# A nanobody against a Bacillota DUF3883 domain-containing protein

The target is a DUF3883 domain-containing protein from Bacillota, and the sequence used here may be a single domain of it. The binding site lies toward the C-terminal end and consists mainly of two helical stretches, with an adjoining strand and loop.

Target sequence: MNDLLQDYIEELKKIDTIEKYETFIPKLNEMLQQEAYSAEIIQEVRCREAYLTNRFSKESATHNMLKAKEKLIFYLNSILRESDECLLQKTQFYIEKYLNNFYSFLEELREVSPHKRASLKAENLQEIRIENEYDLQHLLFAALKPLCLDARKEVTEDSGIGAIRSDIKIPSANTIIEAKCTRKTMNLKRLTEEIEADIVHYDADYIFFYIYDREKIIKDKYTFEICFNRKFDGKVVKVVILQPVNM

Starting nanobody (VHH, 125 residues): EVQLVESGGGVVQPGRSLRLSCAASGFTFSDYYMHWVRQAPGKGLEWIGNIFLKGGPIYNPSLKSLVTISRDDSTNTLYLQMNSLRAEDTAIYYCARDPYEGIPFPGNIDGLAYWGKGTLVTVSS

Here is the predicted structure of the unmutated complex.
Amino acid sequence: MNDLLQDYIEELKKIDTIEKYETFIPKLNEMLQQEAYSAEIIQEVRCREAYLTNRFSKESATHNMLKAKEKLIFYLNSILRESDECLLQKTQFYIEKYLNNFYSFLEELREVSPHKRASLKAENLQEIRIENEYDLQHLLFAALKPLCLDARKEVTEDSGIGAIRSDIKIPSANTIIEAKCTRKTMNLKRLTEEIEADIVHYDADYIFFYIYDREKIIKDKYTFEICFNRKFDGKVVKVVILQPVNM
Amino acid sequence: EVQLVESGGGVVQPGRSLRLSCAASGFTFSDYYMHWVRQAPGKGLEWIGNIFLKGGPIYNPSLKSLVTISRDDSTNTLYLQMNSLRAEDTAIYYCARDPYEGIPFPGNIDGLAYWGKGTLVTVSS
Repeated sequence: MNDLLQDYIEELKKIDTIEKYETFIPKLNEMLQQEAYSAEIIQEVRCREAYLTNRFSKESATHNMLKAKEKLIFYLNSILRESDECLLQKTQFYIEKYLNNFYSFLEELREVSPHKRASLKAENLQEIRIENEYDLQHLLFAALKPLCLDARKEVTEDSGIGAIRSDIKIPSANTIIEAKCTRKTMNLKRLTEEIEADIVHYDADYIFFYIYDREKIIKDKYTFEICFNRKFDGKVVKVVILQPVNM
Repeated sequence: EVQLVESGGGVVQPGRSLRLSCAASGFTFSDYYMHWVRQAPGKGLEWIGNIFLKGGPIYNPSLKSLVTISRDDSTNTLYLQMNSLRAEDTAIYYCARDPYEGIPFPGNIDGLAYWGKGTLVTVSS
């Protein structure tokens, strides 16, 4: 993402004719949309790309274009600087906040009755359950999409370790969210071994584990969190543990 | 009672390889993360790495190319393979166990409660 934007900035700097500019600008706008830049950024680019055309003087039109180009380059550089550090930090912060608050979303969805005239009926919403990792991943992914539009989900079996993986990938943040639901046959050692295998397997800078611990195999949530919330071989790992009462 | 006994130290020439062992007893070895730590003369403790229950070793980045950590749960033994030894690798090498069963200890290495007595490795011409 940032390397691609930098390449476009360098190409824009070389443009010295109206013909090159008019050919380049649609490519820039398409790239910004394909790379899921915010609607605000895309609109700010559109505002700055425009220049006053002069039907009577090509020199004046070229001068106006070059002024617009300078303003556009300045804005794109500001995005590059902010998005390199600030956006990534904000994304990681919001992903963690989302995961910590995800259960509150489910509680409101399932347990607060809709209006009596609503087409959404309480008995139907109460059927939303998390029984396994597939259910968990589906709900986590669906609720995540408004925050992270580039998120995608996968379910992988026999990925060389013999365990089912239920991941959500966020390529723009080099981040994986792994959904885990504890089972009656699982103990703490087995859960730890699954986390270890995923840490080794995933090629990402950030790995979040969302652990839906309905079997309550984690006896000390705080200790478990501080033990795993750190770097392992250069990868930042964070665990989020939910031990539901009724779900 | 927890016991950790390192062996395999001694005097070795530069450029040679050396394998250290740590025999563990008094606990279920396969349930704990294990560490190698060293202390050069006049210096502080330097963490070499630890090893996952099943997922393999994690190393100090500055030593990653020089060492290999492995475990054999059937013999309750932790190993440190060191290659291309240099004079600066002269140190006392310690085996240490995590205080927590089945999860990794988050603290500094000097907070590990269970240490062996160490084995001296001297690298000299």

All structures and binding outcomes described here come from computation, not from measurement. Residues are numbered sequentially along each chain, without an antibody numbering scheme.

In the starting model, the nanobody's CDR1 and CDR2 lie along the target helix bearing K189, T192, E193 and E196. CDR3 reaches across to target L188 and the stretch from T223 to F232. Each mutant is made from the current lead, meaning the best design so far, and is compared with it.

## CDR2 and the hydrophobic contact of CDR3

The first mutation is P57→A, at a CDR2 proline that makes no lasting contact with the target. The mutant is predicted to bind more weakly than the starting design and is not kept. Its placement on the target is uncertain, so contacts do not explain the result. Proline restricts the backbone, and this one may help hold its neighbors in a shape suited to binding.

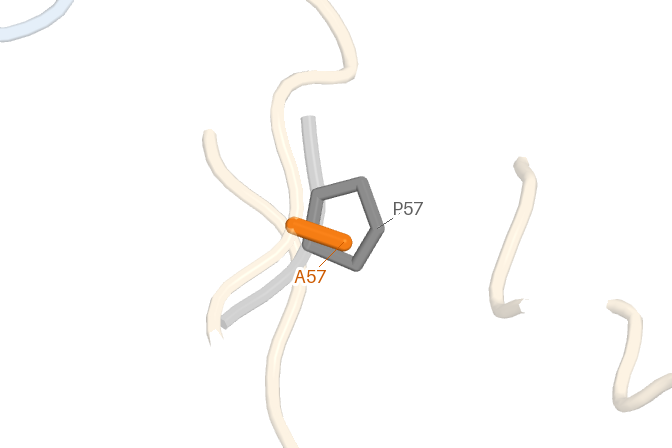
P57→A with no target residue near enough to draw; close-ups show the old side chain in gray, the new one in orange and any target residues in blue. The close-ups each come from a single predicted structure, whose polar contacts are dashed; the text counts only contacts that most of the models share.

I103→Q puts a polar amide in CDR3, where the isoleucine rests against target L188, F224, C227 and F228. This mutant scores far below the starting design, and no reliable bound arrangement emerges for it. Those target residues form a hydrophobic patch, where glutamine would probably give up hydrogen bonds to water and find few replacements.

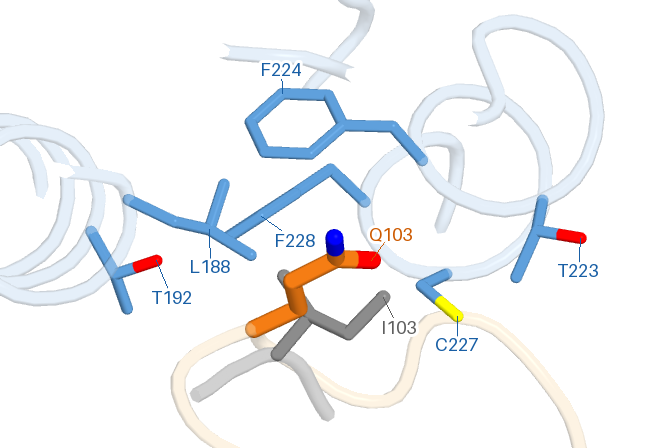
I103→Q laid onto the starting design's pose, with target L188, T192, F224, C227 and F228.

In CDR2, L53→V shortens a leucine that lies against target T192 and E196 and makes a backbone hydrogen bond to E196. The mutation is expected to reduce affinity greatly and is dropped. The model cannot place the mutant with confidence. Valine is still hydrophobic, but it branches closer to the backbone, so it may fall short of the helix or disturb the turn that meets E196.

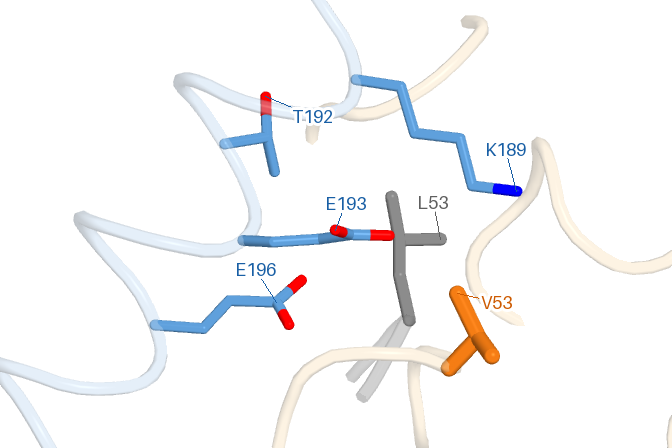
L53→V laid onto the starting design's pose, beside target K189, T192, E193 and E196.

I103→L swaps isoleucine for its isomer at the contact with target L188, F224, C227 and F228. The mutant is predicted to bind much more tightly and becomes the current lead. Leucine touches the same residues, so the gain does not come from a new partner. Moving the branch one carbon outward probably gives a better fit to the patch while keeping the nonpolar character that glutamine lacks.

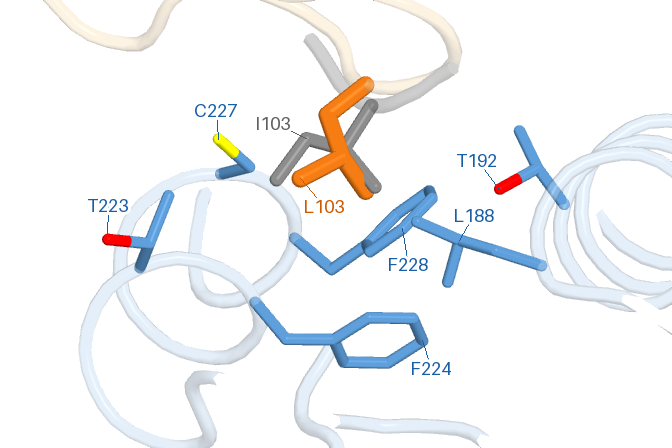
I103→L among target L188, T192, F224, C227 and F228.

## Loop prolines, glycines and the helix face

P106→F replaces a CDR3 proline that sits against target I226 and C227. The result is expected to be a far weaker binder than the current lead, so the proline stays. The phenylalanine contacts target R230 and forms a backbone hydrogen bond with it, but no longer touches I226 or C227. The new interactions apparently do not make up for the lost packing, and the loop may also miss the stiffness of proline.

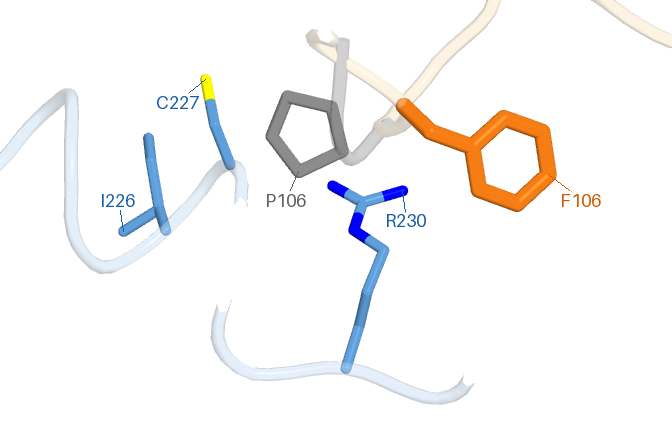
P106→F with target I226, C227 and R230.

G55→D adds an acidic side chain to a CDR2 glycine whose backbone hydrogen-bonds to target E196. Predicted to bind much more weakly, the mutant is set aside. It has no dependable modelled complex. Aspartate would bring negative charge close to target E193 and E196, making repulsion a likely cause, and the turn may also need the small size or backbone freedom of glycine.

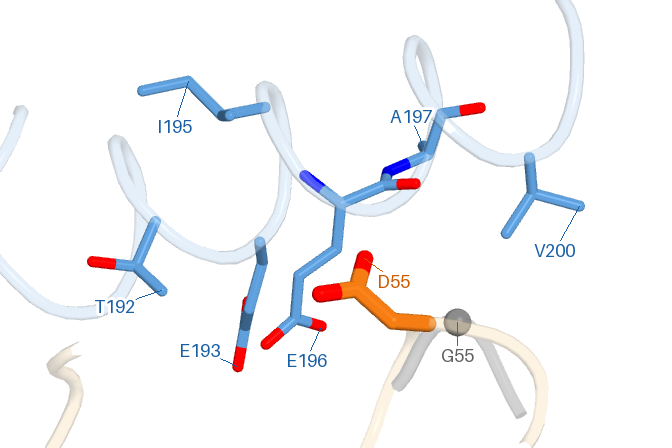
G55→D laid onto the current lead's pose, near target T192, E193, E196 and V200.

G102→H changes a CDR3 glycine that meets the target through a backbone hydrogen bond to T192. The mutation is expected to enhance affinity, and the current lead now carries G102→H + I103→L. Histidine keeps the hydrogen bond and also lies against target L188 and K189. The gain probably comes from covering surface that glycine cannot reach.

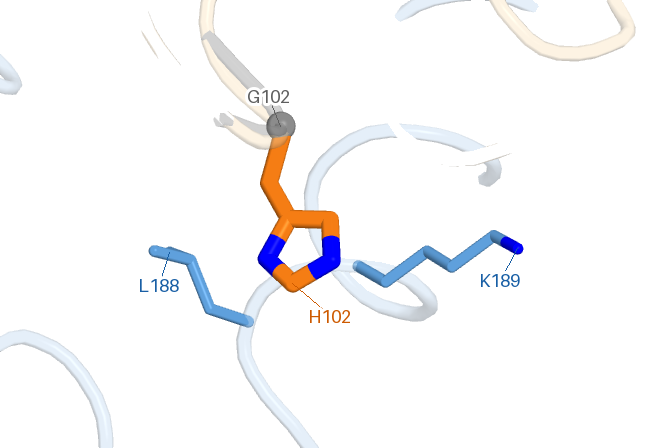
G102→H beside target L188 and K189.

L53→V is made again in this new background, where the leucine touches target E193 as well as T192 and E196 and retains its backbone hydrogen bond to E196. The mutant scores far below the current lead, and its position on the target is once more unresolved. The CDR3 mutations do not seem to relieve the need for leucine's reach or shape in CDR2.

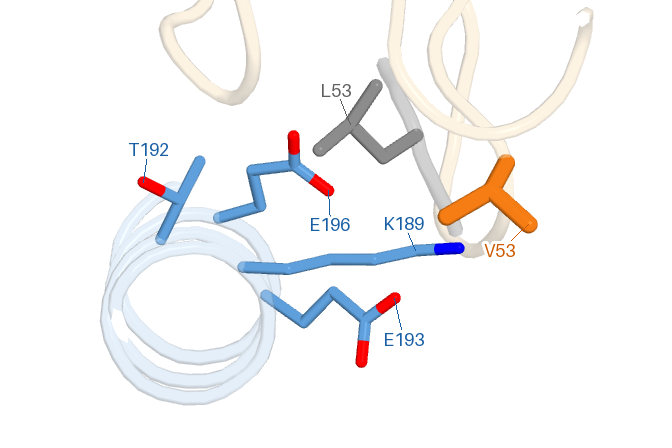
L53→V laid onto the current lead's pose, with target K189, T192, E193 and E196.

P104→V alters the CDR3 proline nestled against target C227, F228 and F232. This is expected to reduce affinity sharply, and the current lead is unchanged. No trustworthy binding geometry is found. Since valine is nonpolar and similar in size, the loss probably reflects the proline ring itself, which may both fit the aromatic surface and orient the neighboring binder residue L103.

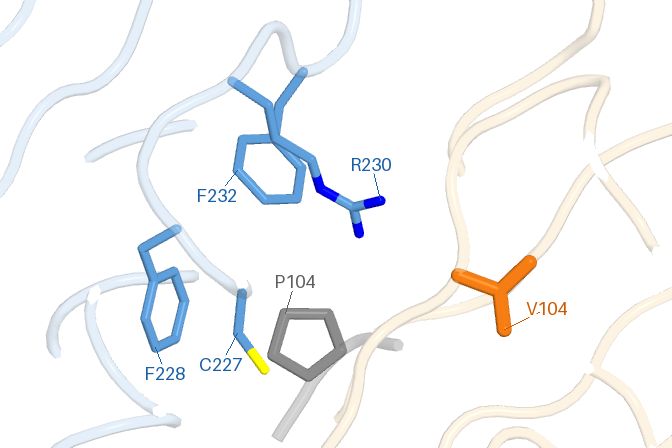
P104→V laid onto the current lead's pose, with target C227, F228, R230 and F232.

## CDR2 side chains between target D233 and E193

I58→H introduces a polar ring where the binder's isoleucine leans on target D233. The mutant is predicted to bind far more weakly and is not carried forward. Histidine contacts target F232 in place of D233. That shift alone does not explain so large a loss, though a flat, polar ring may fit this edge of the site less well than a branched aliphatic group.

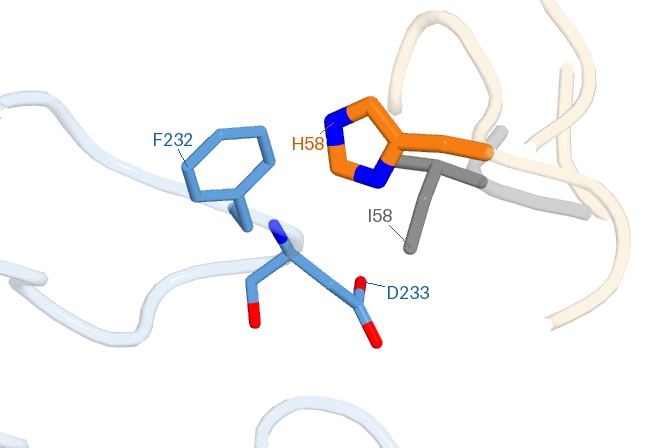
I58→H next to target F232 and D233.

F52→L exchanges an aromatic ring for a smaller aliphatic side chain, at a position that spans target E196, V200 and F232 in the current lead. A weaker binder is expected, so phenylalanine is retained. Leucine still touches E196 but loses V200 and F232. The ring's length is probably what lets it bridge the helix and the strand.

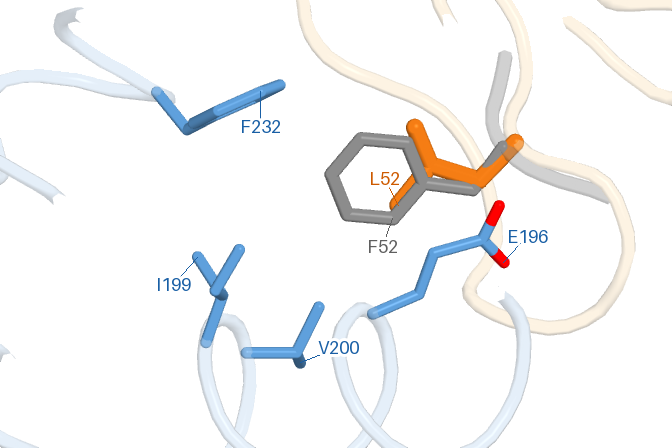
F52→L with target E196, I199, V200 and F232.

K54→E reverses the charge of a lysine that lies along target E193 and makes a backbone hydrogen bond to E196. The mutant scores far below the current lead, and the model gives it no settled position. Although the lysine forms no modelled salt bridge, its charge suits this acidic face of the helix. Glutamate would probably be repelled, as suggested for aspartate at binder position 55.

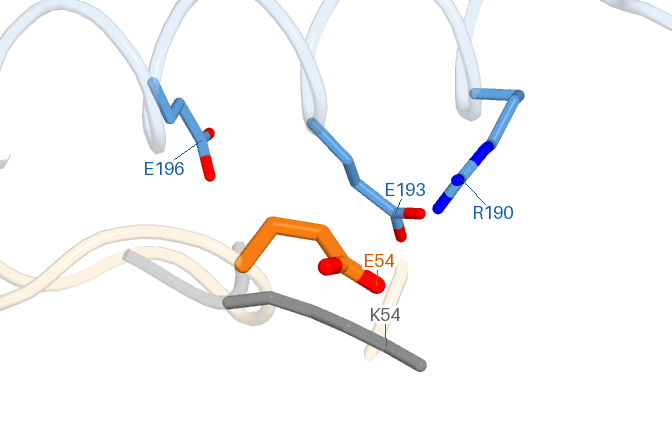
K54→E laid onto the current lead's pose, near target R190, E193 and E196.

## The target's R230 strand and K189 helix

F105→L changes a CDR3 residue whose contact with the target is a backbone hydrogen bond to R230. The mutation is expected to reduce affinity by a large margin and is dropped. Leucine only grazes target C227 and R230, and the hydrogen bond is gone, as is the backbone hydrogen bond between binder S30 and target K189. The phenylalanine ring may support the shape of CDR3 and, through it, the seating of the whole nanobody.

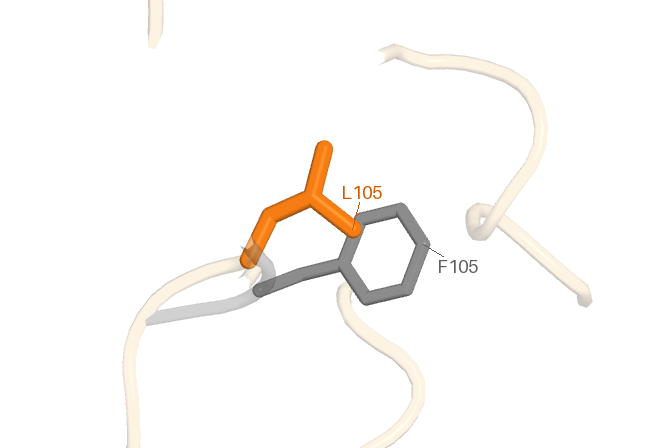
F105→L, with no target residue near enough to draw.

L53→K places a positive charge where the CDR2 leucine covers target T192, E193 and E196 and has its backbone hydrogen bond to E196. This mutant is expected to be a much weaker binder, and leucine stays. No convincing complex is modelled, despite the nearby glutamates. Together with the valine mutants, this suggests that the position depends on a nonpolar side chain of a particular shape, for which opposite charge is no substitute.

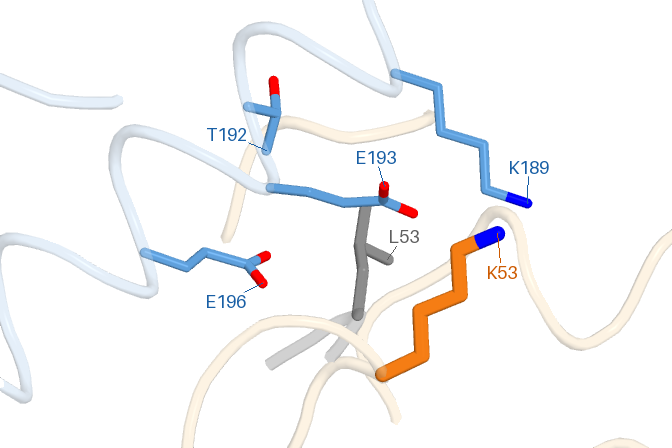
L53→K laid onto the current lead's pose, beside target K189, T192, E193 and E196.

H102→W enlarges the ring of the CDR3 residue that touches target L188 and K189 and forms a backbone hydrogen bond to T192. The mutant scores about level with the current lead, which keeps its histidine. Tryptophan makes the same contacts, while the backbone hydrogen bond between binder S30 and target K189 is lost. Either ring seems able to cover this surface, with no net benefit from the extra bulk.

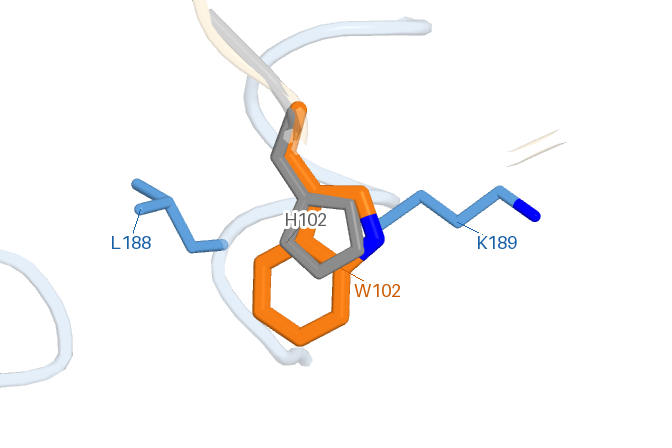
H102→W beside target L188 and K189.

In CDR1, S30→Q lengthens a serine that makes both backbone and side-chain hydrogen bonds with target K189. The mutant is predicted to bind more weakly and is not adopted. Glutamine loses these bonds and only brushes the lysine. Serine's short side chain probably holds its hydroxyl at a distance that the longer, more flexible amide overshoots.

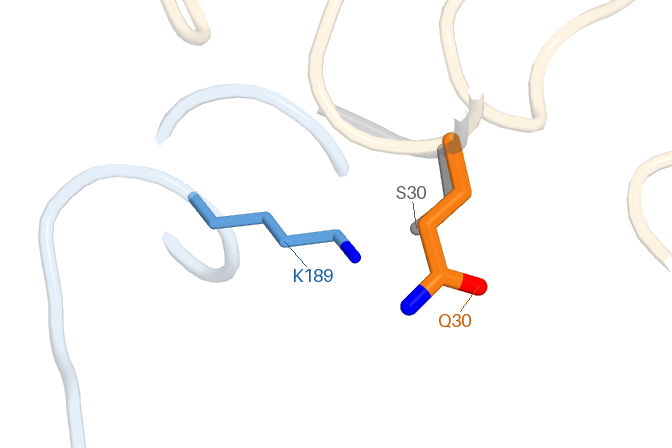
S30→Q next to target K189.

## The interface as a whole

The best design overall carries G102→H + I103→L. It is predicted to bind much more tightly than the starting nanobody, and its interface is modelled with confidence.

Final sequence: EVQLVESGGGVVQPGRSLRLSCAASGFTFSDYYMHWVRQAPGKGLEWIGNIFLKGGPIYNPSLKSLVTISRDDSTNTLYLQMNSLRAEDTAIYYCARDPYEHLPFPGNIDGLAYWGKGTLVTVSS

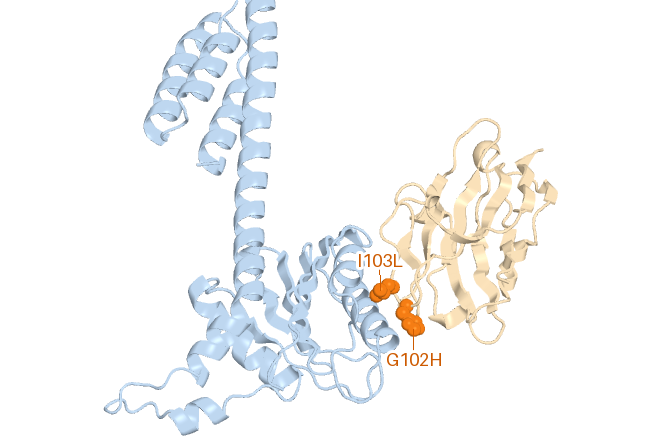
The whole final complex, with the target in pale blue, the nanobody in pale orange and the side chains of G102→H + I103→L as orange spheres.

The predictions favor a CDR3 that fits the target's hydrophobic patch of L188, F224, C227 and F228. At binder position 103, leucine is strongly preferred to isoleucine, and polar glutamine is strongly disfavored. Position 102 benefits from a ring over target L188 and K189, with histidine and tryptophan about equal. Binder P104, F105 and P106 are best kept, probably for loop shape as well as for their contacts.

Along the acidic helix face at target E193 and E196, the predictions favor the original CDR2: aromatic F52, leucine at 53, positively charged K54 and glycine at 55, with the backbone of the turn bonded to E196. Nearby, P57 is preferred to alanine and I58 to histidine, and in CDR1 the short S30 suits target K189. The changes to avoid, by these predictions, are negative charge at binder positions 54 and 55, valine or lysine at 53, leucine in place of the phenylalanines at 52 and 105, and replacement of the prolines at 57, 104 and 106.